# Interface edits in a nanobody designed against RidA

The target is the enamine deaminase RidA from Alphaproteobacteria.

Target sequence: MQIERIAYPPDAKGQTPPYSKLVKTAAGLVFVAGQVGMDEGGQPVPGGIEAETHRMFANLKSALAAAGLGLADVVKATVWLTSADDITTFNSIYHDYFGADLPARACVQSGLMGPFKVEIDVIAAAR

Starting nanobody, numbered sequentially along the chain: EVQLVESGGGLVQAGGSLRLFCAASGFTVSSYSVAWLRQAPGKRREWVATIFRSGNIYYADSVKDRFTISRDNAKNTVSLQMNSLKPEDTAIYFCARLRPAGIISDEDDYDYWGQGTQVTVSS

Modelled complex:
């Protein structure tokens, strides 16, 4: 049984992060690294939780596409919000993107390792 | 057959207003997310505004507070009210339907497009 690991490309200093972009298991589960609403320079996009959530989903789609997958293939999501006040705005955008194909979800308030308002990681099912 | 037809484009002075219309046929505008995108000469097509099937509305930062997207379910149309127009708003404006689970900023996630309507803002 084979495990496929897809890496991030090196940054401007020639370094890669100490984790895979995604890991595909032989059984067809695909684990995707946490995604945030960051621009190409690694900073949060301006516009608060609304803008960060839209960018986070664009980044998530890009990560899933590396395994030929899309949002409809996501079966589990874990969401961290730095402020509980953001849950209503986040849920509204989240529902617009997942639509009828809602994954199982945990959503909690937590600090994040950077100046971001939201982070998601997902498990997808490859077919 | 799904079709989207834009109208309302034209020439306007800077600071002026225009209202664009997108007439949809072959689907109900309230059942899908519909967006406006634009392409300026020599530039890539860029997202402008979306009204999701839920009724949620989002705008690109460059047009926020100046443009208003709306949906008329009775006429099966989506419109874009453009106020305080600037020369940099000059572009061909396209109406497009977003796929389910599509990303608003990814033009490959739109399955049907109108032919576009020209907006020219003179200084």
């Amino acid at each position: 049984m084979q495990i496929e690991r897809i890496a991030y490309p090196p940054d401007a200093k020639g370094q890669t992060p100490p984790y895979s972009k995604l890991v595909k298991t032989a059984a067809g589960l695909v684990f995707v690294a946490g995604q945030v609403g960051m621009d190409e320079g690694g900073q949060p996009v301006p516009g608060g939780i609304e803008a960060e959530t839209h960018r986070m989903f664009a980044n998530l789609k890009s990560a899933l596409a590396a395994a030929g997958l899309g949002l409809a293939d996501v079966v589990k999501a874990t969401v961290w919000l730095t402020s509980a006040d953001d849950i209503t705005t986040f849920n509204s955008i989240y529902h617009d993107y997942f639509g009828a194909d809602l994954p199982a979800r945990a959503c909690v308030q937590s600090g994040l390792m950077g100046p971001f308002k939201v982070e998601i990681d997902v498990i997808a099912a490859a077919r | 057959e799904v079709q989207l037809v834009e109208s309302g484009g034209g020439l306007v002075q800077a600071g002026g207003s225009l209202r664009l219309f997108c007439a949809a046929s072959g689907f109900t505008v309230s059942s899908y997310s519909v967006a406006w995108l634009r392409q300026a000469p020599g530039k890539r097509r860029e997202w402008v505004a979306t009204i999701f099937r839920s009724g949620n509305i989002y705008y690109a930062d460059s047009v926020k507070d100046r443009f208003t997207i709306s949906r008329d379910n009775a006429k099966n149309t989506v419109s874009l009210q453009m106020n305080s127009l600037k020369p940099e708003d000059t572009a061909i404006y396209f109406c497009a339907r977003l796929r389910p689970a599509g990303i608003i900023s990814d033009e490959d996630d739109y399955d049907y497009w109108g032919q576009g309507t020209q907006v020219t803002v003179s200084s």

All structures and outcomes here are computed predictions, with no laboratory measurement behind them.

## I104G

Predicted affinity after I104G stands far below that of the incumbent, the best design so far, which is here the starting nanobody. In the binder's CDR3 loop, Ile104 rests against target His54. Glycine removes that side chain and frees the backbone, and either effect could explain why this candidate has no reliable modelled pose.

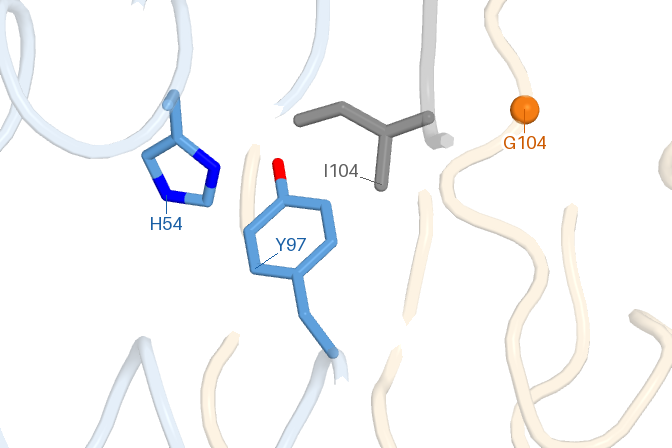
I104G beside target His54 and Tyr97, with the old side chain in gray, the new residue in orange and target residues in blue. Here and below, any dashes link polar atoms that lie close in one sampled model; the text goes by what most predictions agree on, which may be fewer bonds.

## S54F+N56E+G102A

The S54F+N56E+G102A change greatly hurts predicted binding. In the incumbent's CDR2, Ser54 and Asn56 both hydrogen bond to target Asp96, and Asn56 also bonds to target Ser92. Binder Gly102 only grazes target Tyr97. Phenylalanine cannot replace the serine's hydrogen bond, and glutamate would bring a negative charge near Asp96. Both are plausible costs, but the candidate cannot be placed with confidence and the edits are not separated.

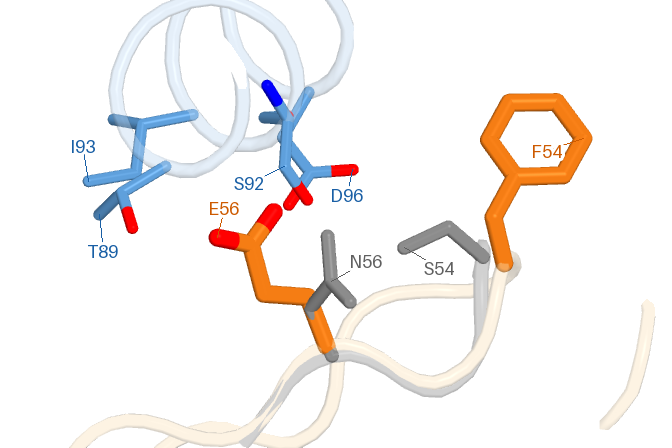
N56E and S54F laid onto the incumbent's pose, with target Thr89, Ser92, Ile93 and Asp96.

## N56Q+Y58L+I103P

The binder carrying N56Q+Y58L+I103P is predicted to underperform the incumbent by a wide margin. Binder Tyr58 lies against target Glu50, His54 and Ile93, while binder Ile103 nestles among target Phe57, Ala58, Lys61 and Tyr97. Leucine gives up the aromatic ring, proline constrains CDR3, and glutamine may overreach the hydrogen bonds of Asn56. Any of these could contribute, and no dependable pose emerges.

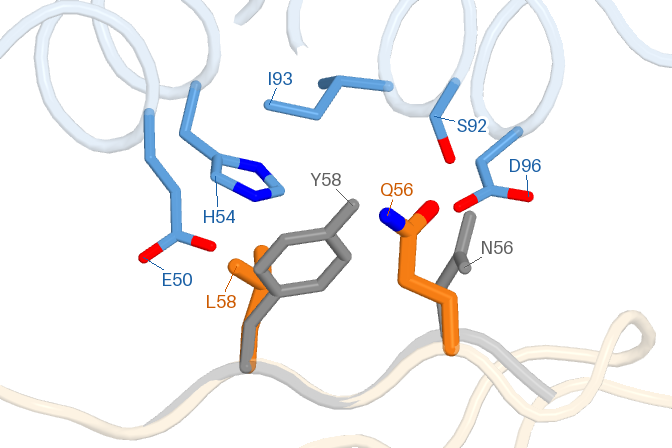
N56Q and Y58L laid onto the incumbent's pose, with target Glu50, His54, Ser92, Ile93 and Asp96.

## Y58F+I104Y+D106E

Taken as a whole, the Y58F+I104Y+D106E candidate is expected to bind far less tightly than the incumbent. The edits remove the hydroxyl of binder Tyr58, enlarge the residue facing target His54, and lengthen binder Asp106, which forms a salt bridge with target Lys61. Keeping a ring or a charge need not preserve geometry, although the uncertain pose leaves the cause open.

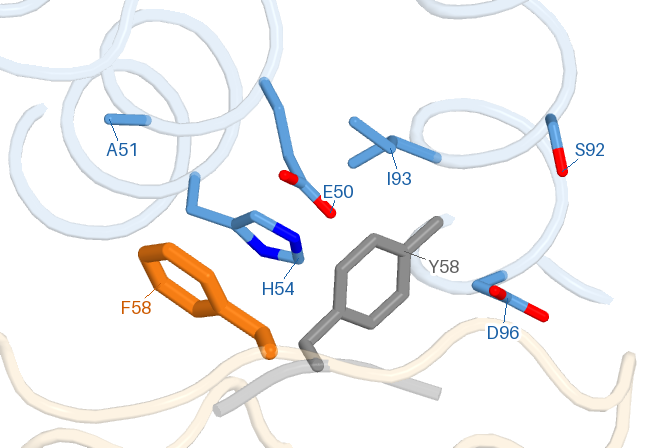
Y58F among target residues including Glu50, His54 and Ile93.

## I103V

Introduced into the binder, I103V gives a predicted affinity that is roughly conserved. Valine touches the same target residues as isoleucine: Phe57, Ala58, Lys61 and Tyr97. Both side chains are branched and hydrophobic, and this patch appears to tolerate one carbon fewer. With no clear gain, the incumbent keeps Ile103.

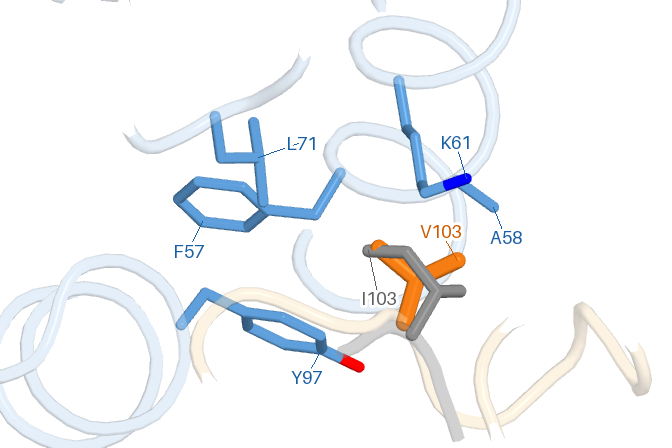
I103V with target Phe57, Ala58, Lys61, Leu71 and Tyr97.

## I104M+S105M+D106E

Computed affinity after I104M+S105M+D106E stands below that of the incumbent. Flexible methionines replace binder Ile104, which meets target His54, and Ser105, which just brushes target Ala58. The acid paired with target Lys61 is again lengthened. D106E has now appeared in two losing candidates, but both also alter Ile104 and neither has a trustworthy pose, so its own effect is unknown.

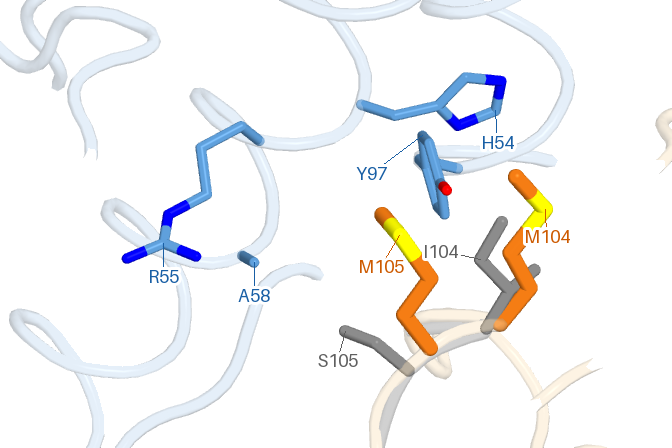
I104M and S105M with target His54, Arg55, Ala58 and Tyr97.

## Y58H+I103V

The Y58H+I103V change hurts modelled binding and leaves the pose uncertain. Because I103V alone is about neutral in this same incumbent, suspicion falls on Y58H. Histidine is smaller and more polar than tyrosine, and it may cover target Glu50, His54 and Ile93 less well.

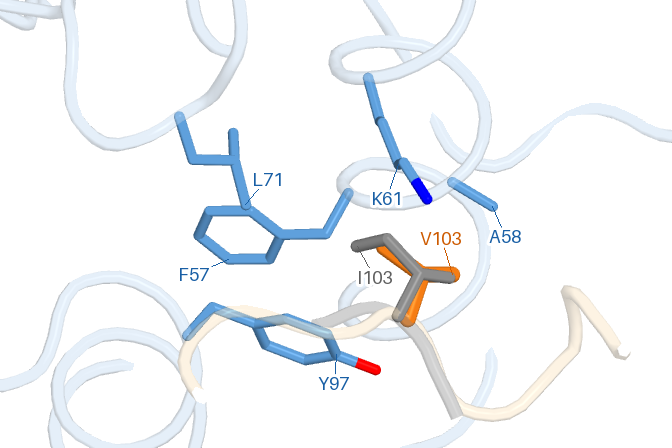
This candidate's I103V edit with target Phe57, Ala58, Lys61, Leu71 and Tyr97.

## I57T+P100Y+D109L

Carrying I57T+P100Y+D109L, the binder falls far short of the incumbent in predicted binding. Binder Ile57 and Pro100 make no steady target contact, whereas Asp109 forms a salt bridge with target Lys61. Leucine cannot supply that charge, and replacing proline may change the shape of CDR3. Both explanations are inferences, since the edits come together and yield no credible pose.

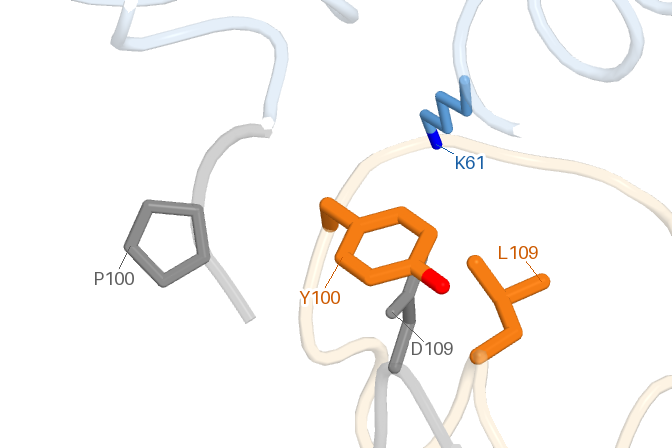
D109L and P100Y with target Lys61.

## F52K

Taken alone, F52K is expected to make the nanobody bind far less tightly than the incumbent. Phe52 in the binder's CDR2 lays its ring against target His54 and Asp96. Lysine might seem a natural partner for the aspartate, yet the candidate finds no reliable placement. The site probably depends on a broad aromatic surface that a flexible, charged chain cannot provide.

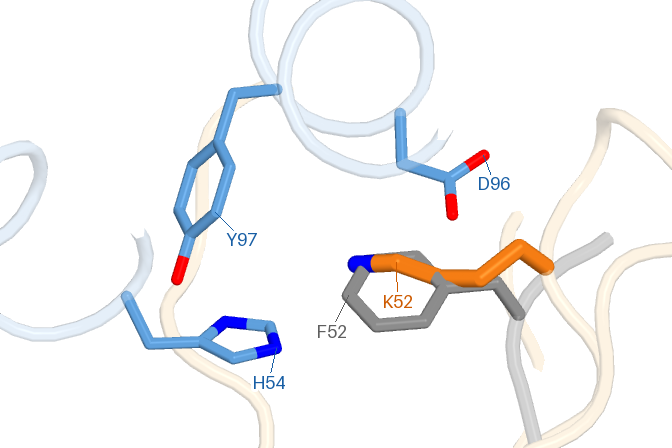
F52K with target His54, Asp96 and Tyr97.

## S105Y

Introduced into CDR3, S105Y gives a predicted affinity that is improved. Where serine scarcely reaches target Ala58, tyrosine lies against target His54 and Arg55. Aromatic rings pair well with the flat groups of histidine and arginine, which may explain the gain. It comes despite the loss of two modelled contacts: the salt bridge from framework Lys64 to target Glu50, and the packing of binder Ile104 against His54. This candidate becomes the incumbent.

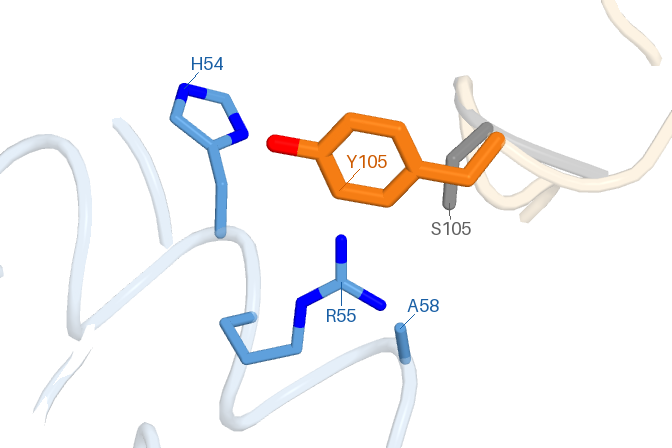
S105Y with target His54, Arg55 and Ala58.

## G102Y

Predicted affinity after G102Y stands far below that of the new incumbent. Binder Gly102 makes only glancing contact with target Tyr97, so lost contacts do little to explain the result. The loop may need glycine's small size or backbone freedom here, but the pose is too uncertain to tell.

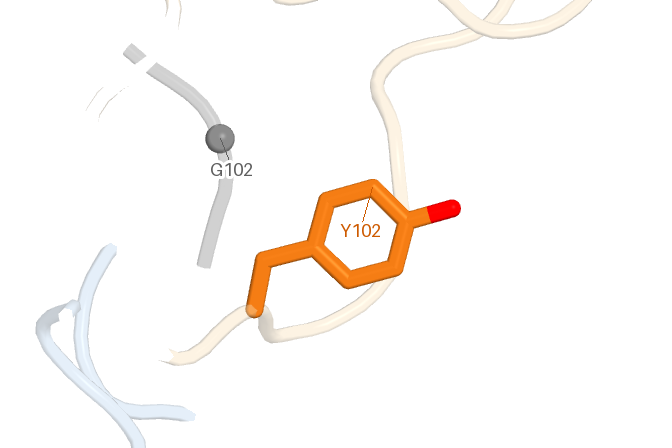
G102Y laid onto the incumbent's pose, with no target residue close enough to be drawn.

## F52W+A101M

The F52W+A101M change helps predicted binding. Binder Trp52 keeps the contacts with target His54 and Asp96 and adds Tyr97. In CDR3, Ala101 only skims target Leu71 and Tyr97, whereas methionine settles against Leu71, Ala72, Phe98 and Asp101. Covering this largely nonpolar patch is a plausible benefit, though neither edit can be credited separately. Both join S105Y in the incumbent.

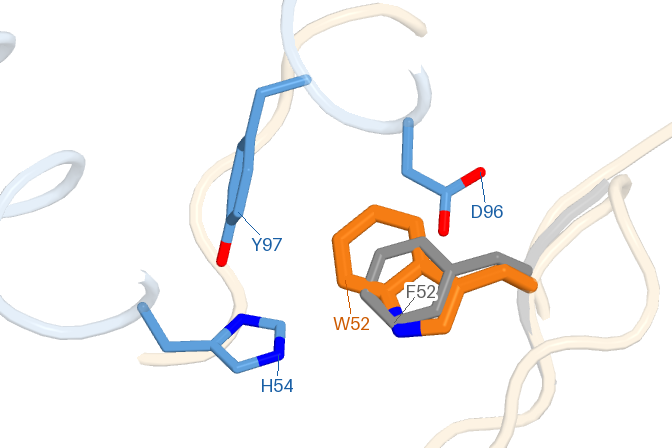
F52W with target His54, Asp96 and Tyr97.

## I103V on the F52W+A101M+S105Y background

The updated binder carrying I103V roughly matches the incumbent in modelled binding. Valine retains target Ala58, Lys61 and Tyr97 but loses Phe57, while binder Asp109 gains packing against Lys61. These small shifts may offset each other, and Ile103 stays.

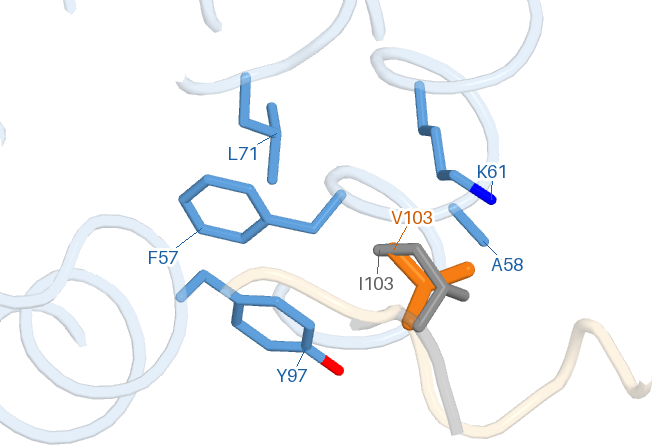
I103V on this background, with target Phe57, Ala58, Lys61, Leu71 and Tyr97.

## I57Y+Y58T

Taken together, I57Y+Y58T yield a candidate expected to bind far less tightly than the incumbent. Binder position 57 hardly touches target Glu50 with either side chain. Binder Thr58 keeps contact with target His54 and even hydrogen bonds to it, but loses the tyrosine's packing against Glu50. The new bond may be a poor exchange for the ring, although a cost from Tyr57 cannot be excluded.

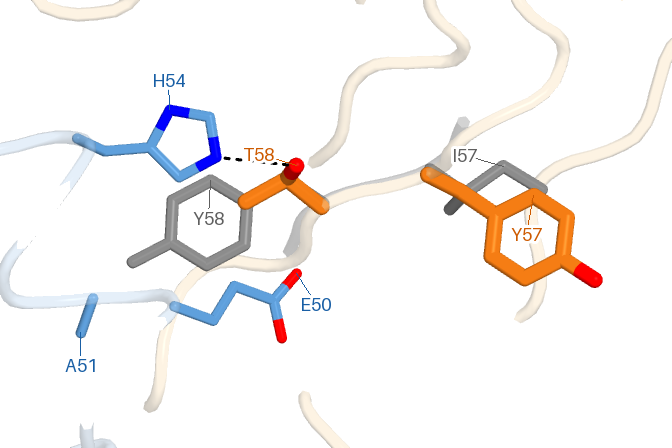
Y58T and I57Y with target Glu50, Ala51 and His54.

## W52F+I57T+M101F

Introduced into the incumbent, W52F+I57T+M101F gives an improved predicted affinity. Binder position 52 returns to phenylalanine, keeping target His54 and Asp96 while releasing Tyr97. Binder Thr57, like isoleucine, only grazes target Glu50. Binder Phe101 meets the same target residues as methionine: Leu71, Ala72, Phe98 and Asp101. A rigid ring may fit that patch better, but the contacts alone do not explain the gain or assign it to one edit. All three are carried forward.

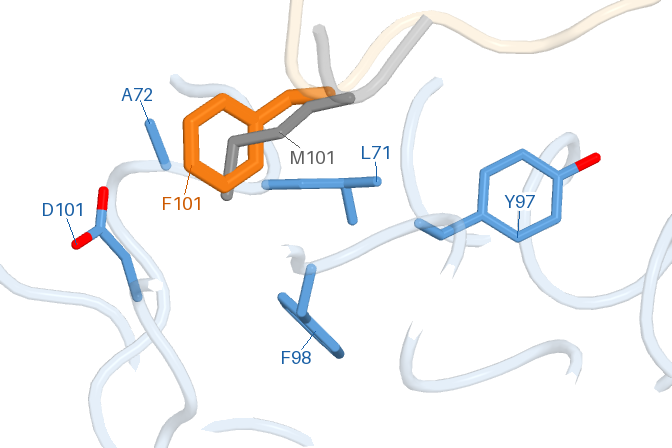
M101F with target Leu71, Ala72, Tyr97, Phe98 and Asp101.

## The combined design: I57T+A101F+S105Y

This last candidate is the best overall. It differs from the start by I57T+A101F+S105Y, has a confidently modelled interface, and is predicted to bind far better than the starting nanobody.

Final sequence: EVQLVESGGGLVQAGGSLRLFCAASGFTVSSYSVAWLRQAPGKRREWVATIFRSGNTYYADSVKDRFTISRDNAKNTVSLQMNSLKPEDTAIYFCARLRPFGIIYDEDDYDYWGQGTQVTVSS

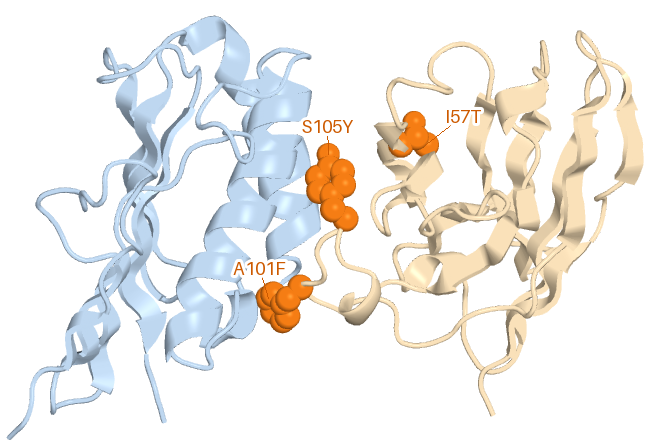
The whole final complex, with the target in pale blue, the binder in pale orange and side chains that differ from the start as orange spheres.

## What RidA wants from a binder

On this mostly helical site, the predictions favor aromatic and hydrophobic packing supported by polar anchors. In CDR3 they favor tyrosine at 105, against target His54 and Arg55, and isoleucine or valine at 103, against target Ala58, Lys61 and Tyr97. The best candidates also carry a large nonpolar residue at 101, facing target Leu71, Ala72 and Phe98, although that edit is never tested alone. In the final model, binder Ile104 again meets His54, and the acidic Asp106 and Asp109 pair with target Lys61.

In CDR2, the predictions favor phenylalanine or tryptophan at 52 and tyrosine at 58, both against target His54, along with the small polar Ser54 and Asn56, which hydrogen bond to target Asp96.

Single edits argue against lysine at binder position 52, tyrosine at 102 and glycine at 104. Combined edits argue, less directly, against disturbing Tyr58, the CDR2 hydrogen bonds or the CDR3 salt bridges. The favored designs keep these anchors and enlarge the small side chains at 101 and 105 to reach nearby target surface.